Mutational analysis of a minibinder against an SRPBCC family protein

The target is an SRPBCC family protein from Hyphomicrobiales: MEQRETLVAISVPLDGAEQRWRRLYGTPEFIEWLDSALPLLRTTVIGGETEPYDQVDAIFHEYIIGERMQFDRRFKKLARKPDKFVWEFKTLDIRIFGWIPMRDVFICTFGDMKDEIETRRLYGRYIAQTIYVRNTLDLDEPKYVPCAEYDDVLSDA

The starting design is a 66-residue minibinder: MPESPEERRARLERERAAFIARFREEARERGGSPEEIEELARFIASHPPQGVTEEGAEEFADIVFR

The predicted pose of the binder on its target:
Amino acid sequence: MEQRETLVAISVPLDGAEQRWRRLYGTPEFIEWLDSALPLLRTTVIGGETEPYDQVDAIFHEYIIGERMQFDRRFKKLARKPDKFVWEFKTLDIRIFGWIPMRDVFICTFGDMKDEIETRRLYGRYIAQTIYVRNTLDLDEPKYVPCAEYDDVLSDA
Amino acid sequence: MPESPEERRARLERERAAFIARFREEARERGGSPEEIEELARFIASHPPQGVTEEGAEEFADIVFR
Repeated sequence: MEQRETLVAISVPLDGAEQRWRRLYGTPEFIEWLDSALPLLRTTVIGGETEPYDQVDAIFHEYIIGERMQFDRRFKKLARKPDKFVWEFKTLDIRIFGWIPMRDVFICTFGDMKDEIETRRLYGRYIAQTIYVRNTLDLDEPKYVPCAEYDDVLSDA
Repeated sequence: MPESPEERRARLERERAAFIARFREEARERGGSPEEIEELARFIASHPPQGVTEEGAEEFADIVFR
């Protein structure tokens, strides 16, 4: 039975001084991965002291409170020909794919271990699947920001 | 003459089926394993039908299997 995609808001606990500066959403499939698969993953980085779950929690917290996201280290546009404006969060072990429908809004579609993605060559797969999912959503056109400059996609608190 | 909602859904379902068939063909040409191809075909089939084209299936395969 087919089910229409409904985006789910992703939140993290904030202390009383913090404000929700940016918005984060996931597809139902991403939320299932986040809740069921991610907590079971273990770091494969030699000398790594944080598990993937904690890494993702930290980067989502940084994103939501409006911290500066360092391009290519924490946050990256996946430039492919043709450019489809798919973006990723990057942690030590994890890559999270998605796109930016408007400034300070990110929609997550898929996440996986960096080592698994590289070993099985899954970047193209996740990019293509993300584009496919984006096209199924009933969003205002254009469904994504067609610009790669930091200030077009993010603002800092 | 505008399509009825039922006619639109039927057309989109046919277009999705053609997209999947063309994707299988393009993916095999690019060396995709049967397992990968069927996982992606199931992925496409599990999503609501949308307007797609055979050129879109070729592009999808290009992105996946570059």

Every structure and outcome described here is computed by a predictive model, not measured in an assay.

1. I63Q, in the binder's third helix, is computed to be favorable and gives the current lead. The isoleucine rests against target G124, I127 and A128. Glutamine keeps the latter two contacts and hydrogen-bonds to target R80, although binder E59 loses its salt bridge to target K84. A polar tip on an aliphatic stem may suit this border between nonpolar and charged surface.

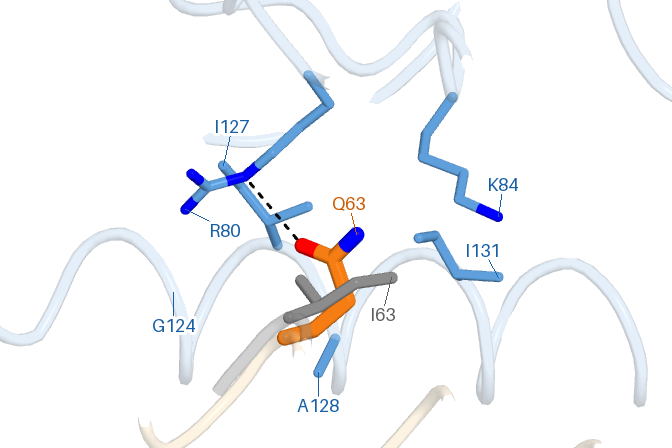
I63Q near target R80, I127 and A128, with the old side chain gray, the new one orange and target residues blue. Each close-up shows one of several predicted models, with close polar atoms joined by dashes; the description keeps to bonds found in a majority of the models.

2. S46N, in the second helix, scores far below the current lead. Serine only grazes target E2 and R4, and asparagine holds no lasting contact. The damage appears to be indirect, since binder H47 leaves target V133 and binder Q50 loses both its packing and its hydrogen bond with target Y132.

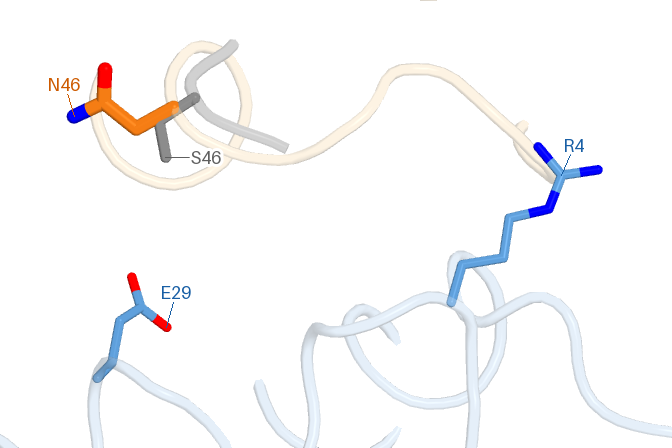
S46N beside target R4 and E29.

3. L40I with P48S brings a large predicted loss. Binder residue 40 trades target R125 and Q129 for A128, while loop residue 48 remains marginal. The binder shifts, again parting H47 and Q50 from target V133 and Y132. Either beta-branching in the helix or a loop loosened by losing proline could be responsible.

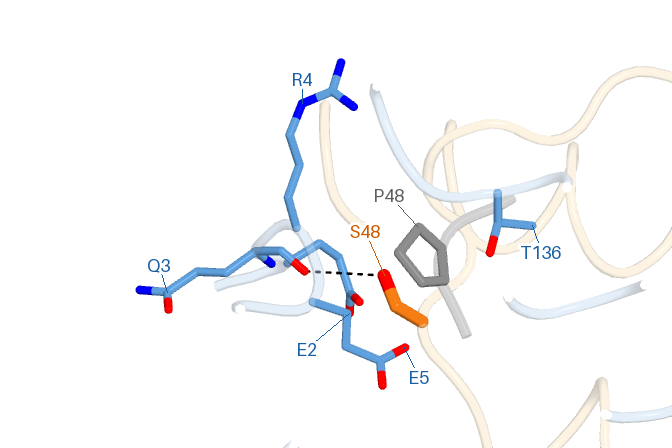
P48S among target E2, Q3, R4, E5 and T136.

4. With R9E, R16K, I44F and S46Y, the modelled interaction gets much weaker. Binder F44 still meets target Y132, but binder Q50 no longer does, and the salt bridge from binder R16 to target E2 disappears. Binder positions 9 and 46 lose their faint contacts. New interactions, including a salt bridge from binder E39 to target R120, evidently do not compensate.

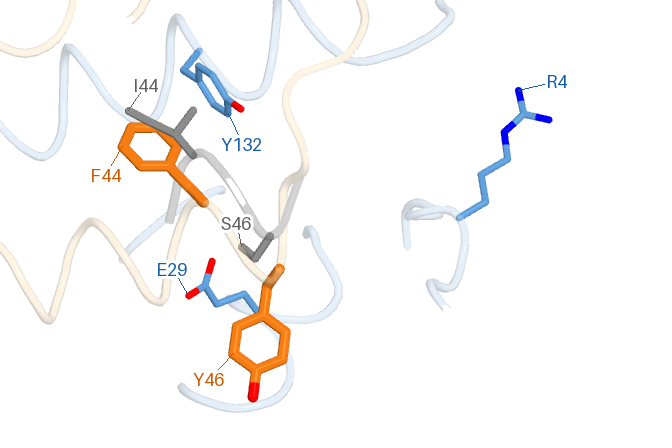
I44F and S46Y with target R4, E29 and Y132.

5. F60Y, in the third helix, is computed to be strongly unfavorable. Phenylalanine lies across target A128, Q129 and Y132, whereas tyrosine misses Q129. Binder V64 also leaves target R125, and binder Q50 loses its bond to the target backbone. The added hydroxyl may be hard to accommodate where the ring meets the target helix.

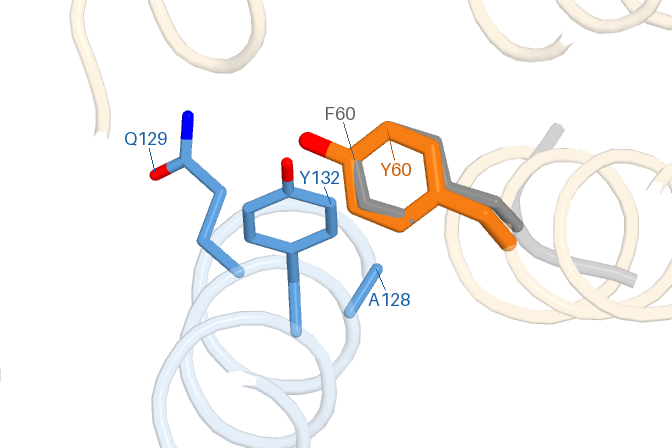
F60Y against target A128, Q129 and Y132.

6. E39A, F43H, H47Y and V52F together score far below the current lead, and the variant cannot be placed reliably. In the lead, binder E39 pairs with target R125, binder F43 sits among target F110, Q129, Y132 and V133, and binder H47 hydrogen-bonds to target E29; binder V52 is peripheral. Disturbing several anchors at once probably explains the loss.

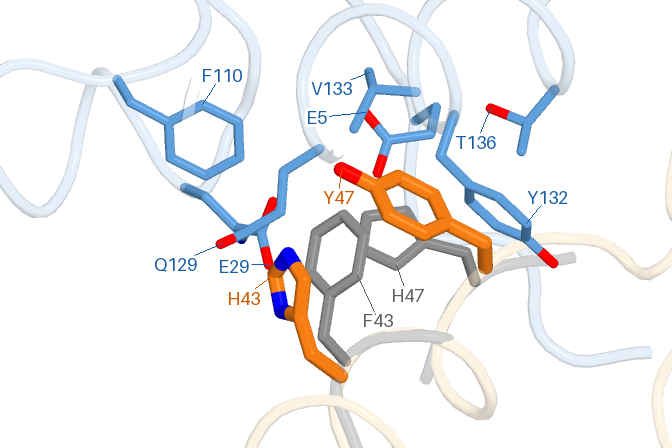
H47Y and F43H, overlaid on the lead's pose, near target E29, F110, Y132 and V133.

7. E39D, in the second helix, weakens the modelled interaction. Glutamate forms a salt bridge with target R125, which aspartate scarcely reaches. The charge is unchanged, so the missing methylene seems to matter in this lead.

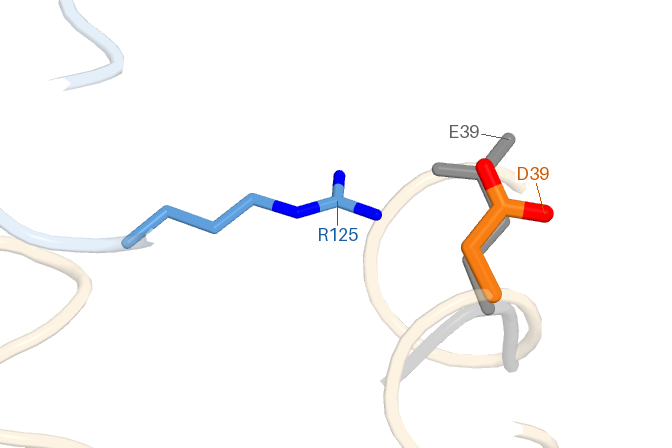
E39D opposite target R125.

8. A large predicted loss follows I44P and G56Q, and no dependable binding arrangement emerges. Binder I44 normally leans on target Y132, while binder G56 has no stable partner. Proline, which lacks the backbone hydrogen needed within a helix, is the likelier cause, though it is not tested alone.

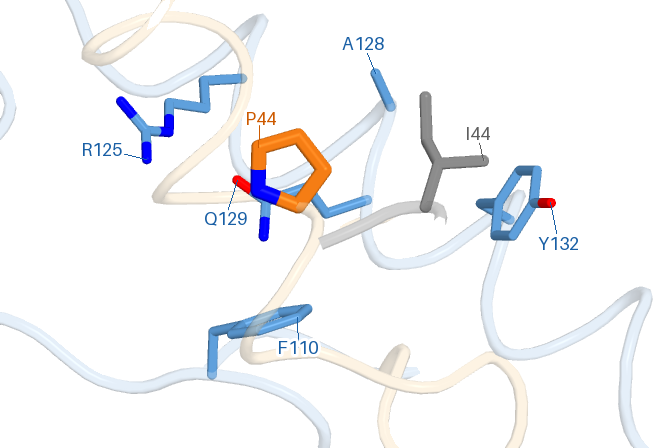
I44P, overlaid on the lead's pose, near target A128, Q129 and Y132.

9. The combination of R16K, L40Q, S46E and P48F is computed to be highly unfavorable, leaving the binder's placement uncertain. In the lead, binder R16 pairs with target E2, binder L40 lies along target R125 and Q129, and the other two residues make only glancing contacts. Making position 40 polar may contribute, but the effects cannot be separated.

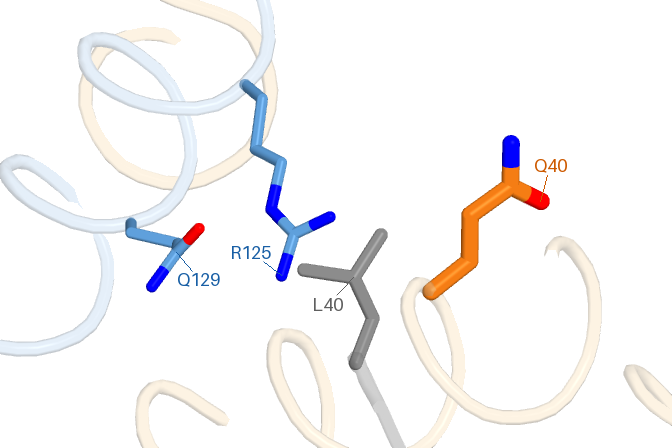
L40Q, overlaid on the lead's pose, beside target R125 and Q129.

10. V64L alone makes the modelled interaction far weaker. This third-helix valine touches target R125, and with leucine no trustworthy complex is predicted. Both residues are hydrophobic, which suggests a constraint on size or shape.

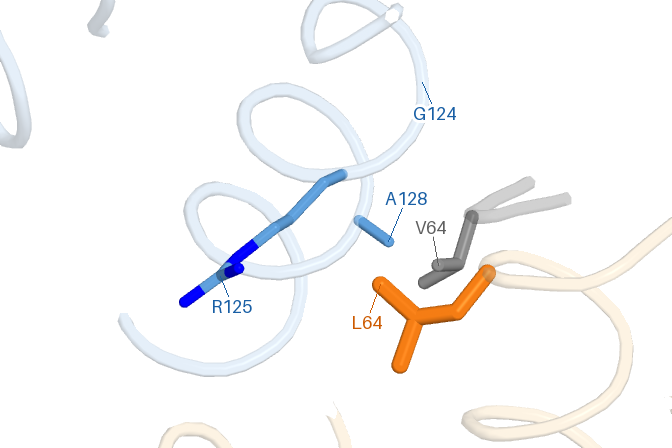
V64L with target G124, R125 and A128.

11. R9V, F43S, H47N and R66E produce a large predicted loss, with no well-defined docking. Replacing binder R66 should relieve repulsion from target R80, and binder R9 hardly contacts the target. Any benefit is plausibly overwhelmed by stripping the rings from positions 43 and 47, which both cover target V133.

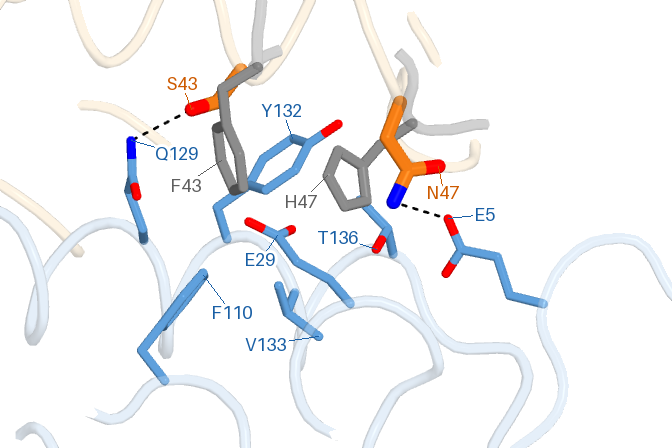
F43S and H47N near target E29, F110, Y132 and V133.

12. Q50M with F60E scores far below the current lead, and its contacts cannot be assigned with confidence. Methionine cannot reproduce the glutamine's hydrogen bond to the backbone of target Y132. Glutamate puts a charge where a ring covered target A128, Q129 and Y132, and burying that charge would probably be costly.

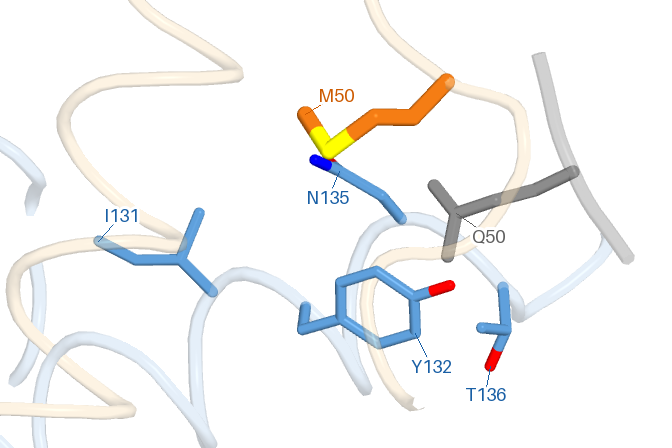
Q50M, overlaid on the lead's pose, near target Y132, N135 and T136.

13. R16K, E29R, H47F and Q63T yield a predicted gain, and all four enter the current lead. Binder H47 bonded to target E29 and touched V133; phenylalanine instead spreads over target R4, E5, Y132, V133 and T136. Binder T63 retains target I127 and A128 but gives up R80. Binder K16 loses the bridge to target E2, binder Q50 loses its bond to the target backbone, and the binder's own residue 29 stays out of the interface. Broader packing by F47 is the most plausible source of the gain, though it is not isolated.

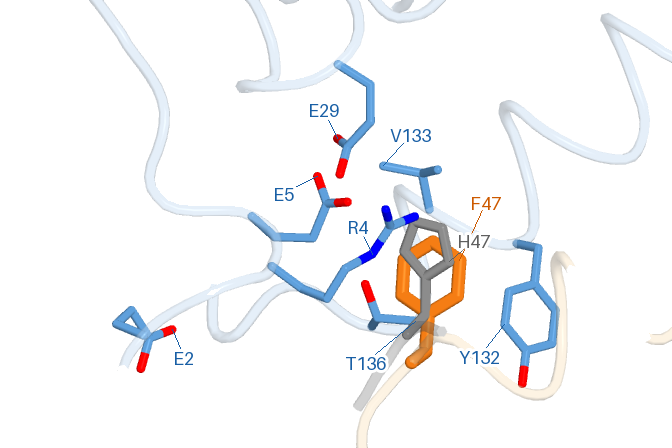
H47F among target R4, E5, Y132, V133 and T136.

14. With F43W and G56Q the modelled interaction gets stronger, and both mutations are carried forward. Tryptophan preserves the contacts with target F110, Q129, Y132 and V133 and adds a hydrogen bond to target E29, while binder F60 regains target Q129. Binder Q56 merely brushes target N135. The indole, a large ring with a hydrogen-bond donor, therefore seems the likelier contributor.

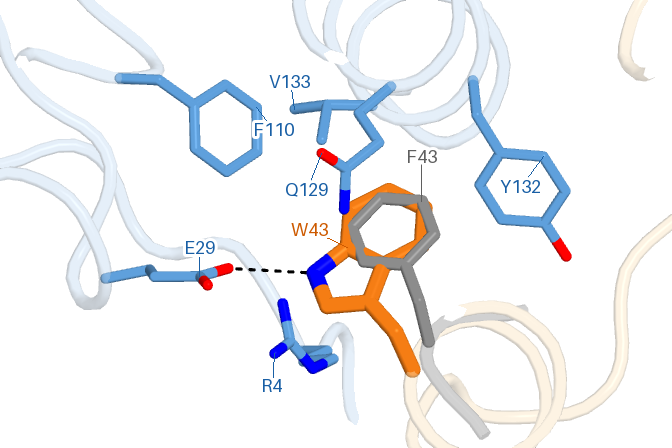
F43W with target E29, F110, Q129, Y132 and V133.

15. E39Y, F47H, F60H and T63G are jointly computed to be very unfavorable, and the complex is no longer predicted reliably. They remove the charge facing target R125, make two packing rings more polar, and delete the side chain against target I127 and A128. Any of these changes could matter.

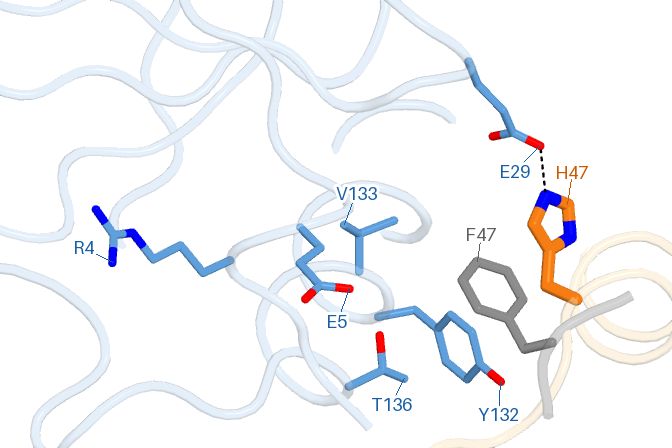
F47H near target R4, E5, Y132, V133 and T136.

16. The variant with E36D, W43F, S46Y and E59K scores far below the current lead. Binder D36 gains salt bridges to target R120 and R125, and binder position 59 remains unengaged. However, the hydrogen bonds from binder W43 to target E29 and from binder S46 to target R4 vanish, and binder F47 also leaves R4. These losses appear to outweigh the new ion pairs.

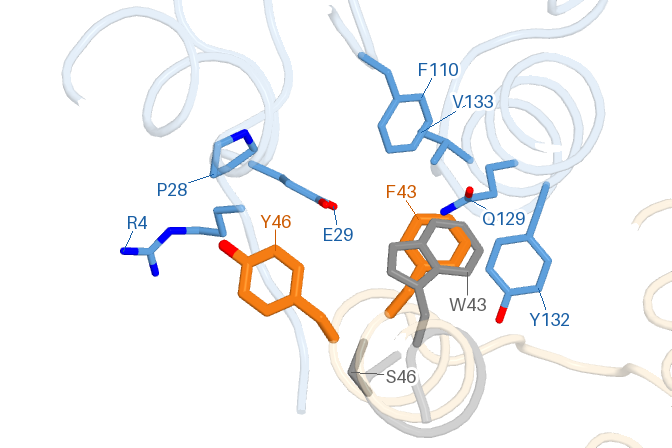
W43F and S46Y near target R4, E29, F110 and Y132.

17. E39D, now made in the current lead, leaves the modelled interaction essentially unchanged and is not retained. Unlike in trial 7, aspartate keeps the salt bridge to target R125. The two results suggest that the bridge matters more than which acid supplies it.

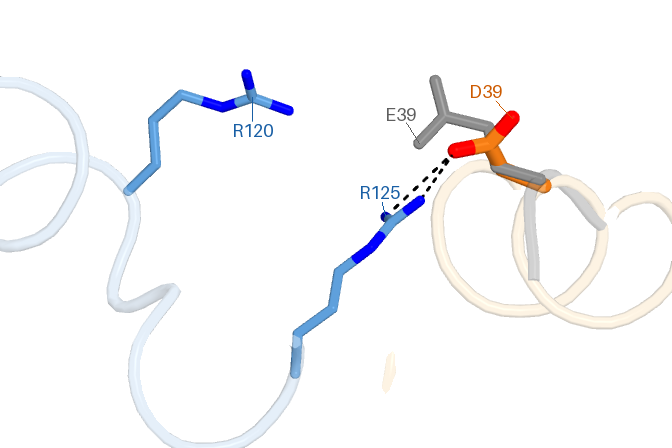
E39D beside target R120 and R125.

18. K16F with E39G is computed to be unfavorable. Binder residue 16 only skims target Y132 as either lysine or phenylalanine, whereas glycine abolishes the salt bridge to target R125. That lost pairing is the more likely explanation.

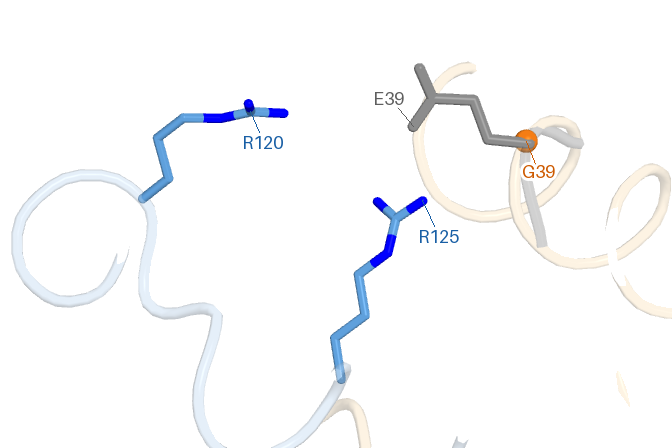
E39G beside target R120 and R125.

The best design overall comes from trial 14. It carries R16K, E29R, F43W, H47F, G56Q and I63T, scores far above the starting design, and has a confidently predicted interface.

Its sequence is: MPESPEERRARLEREKAAFIARFREEARRRGGSPEEIEELARWIASFPPQGVTEEQAEEFADTVFR

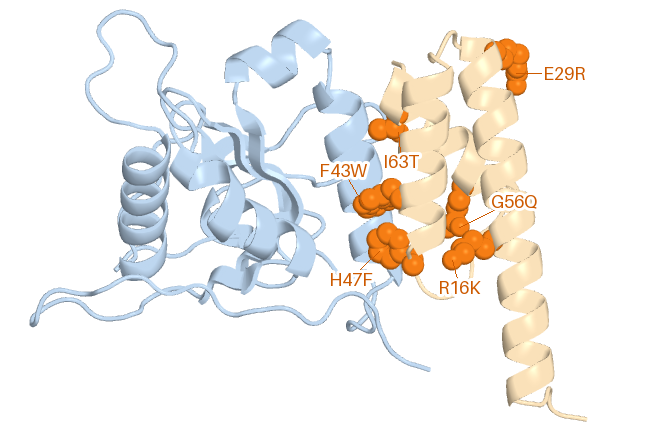
The final complex, with the target pale blue, the binder pale orange and side chains that differ from the start as orange spheres.

The predictions favor a binder that covers the target helix around Y132 with aromatic side chains. Tryptophan at binder position 43 packs by target F110 and V133 while bonding to target E29. Phenylalanine at 47 spans target R4, E5, Y132 and T136, and phenylalanine at 60 covers target A128 and Q129. The support for W43 and F47 comes from combined mutations. Binder F19, L40, I44 and V64 complete the nonpolar surface, and position 63 accepts a neutral polar residue that still reaches target I127 and A128.

Around this core, the predictions favor an acid at binder position 39 that reaches target R125, a small serine at 46 near target R4, and glutamine at 50 bonding to target Y132. They disfavor even the modest changes S46N, F60Y and V64L. With less certainty, since these were tried only in combination, they also argue against proline in the second helix, replacing L40 or P48, and small or more polar residues at the aromatic anchors.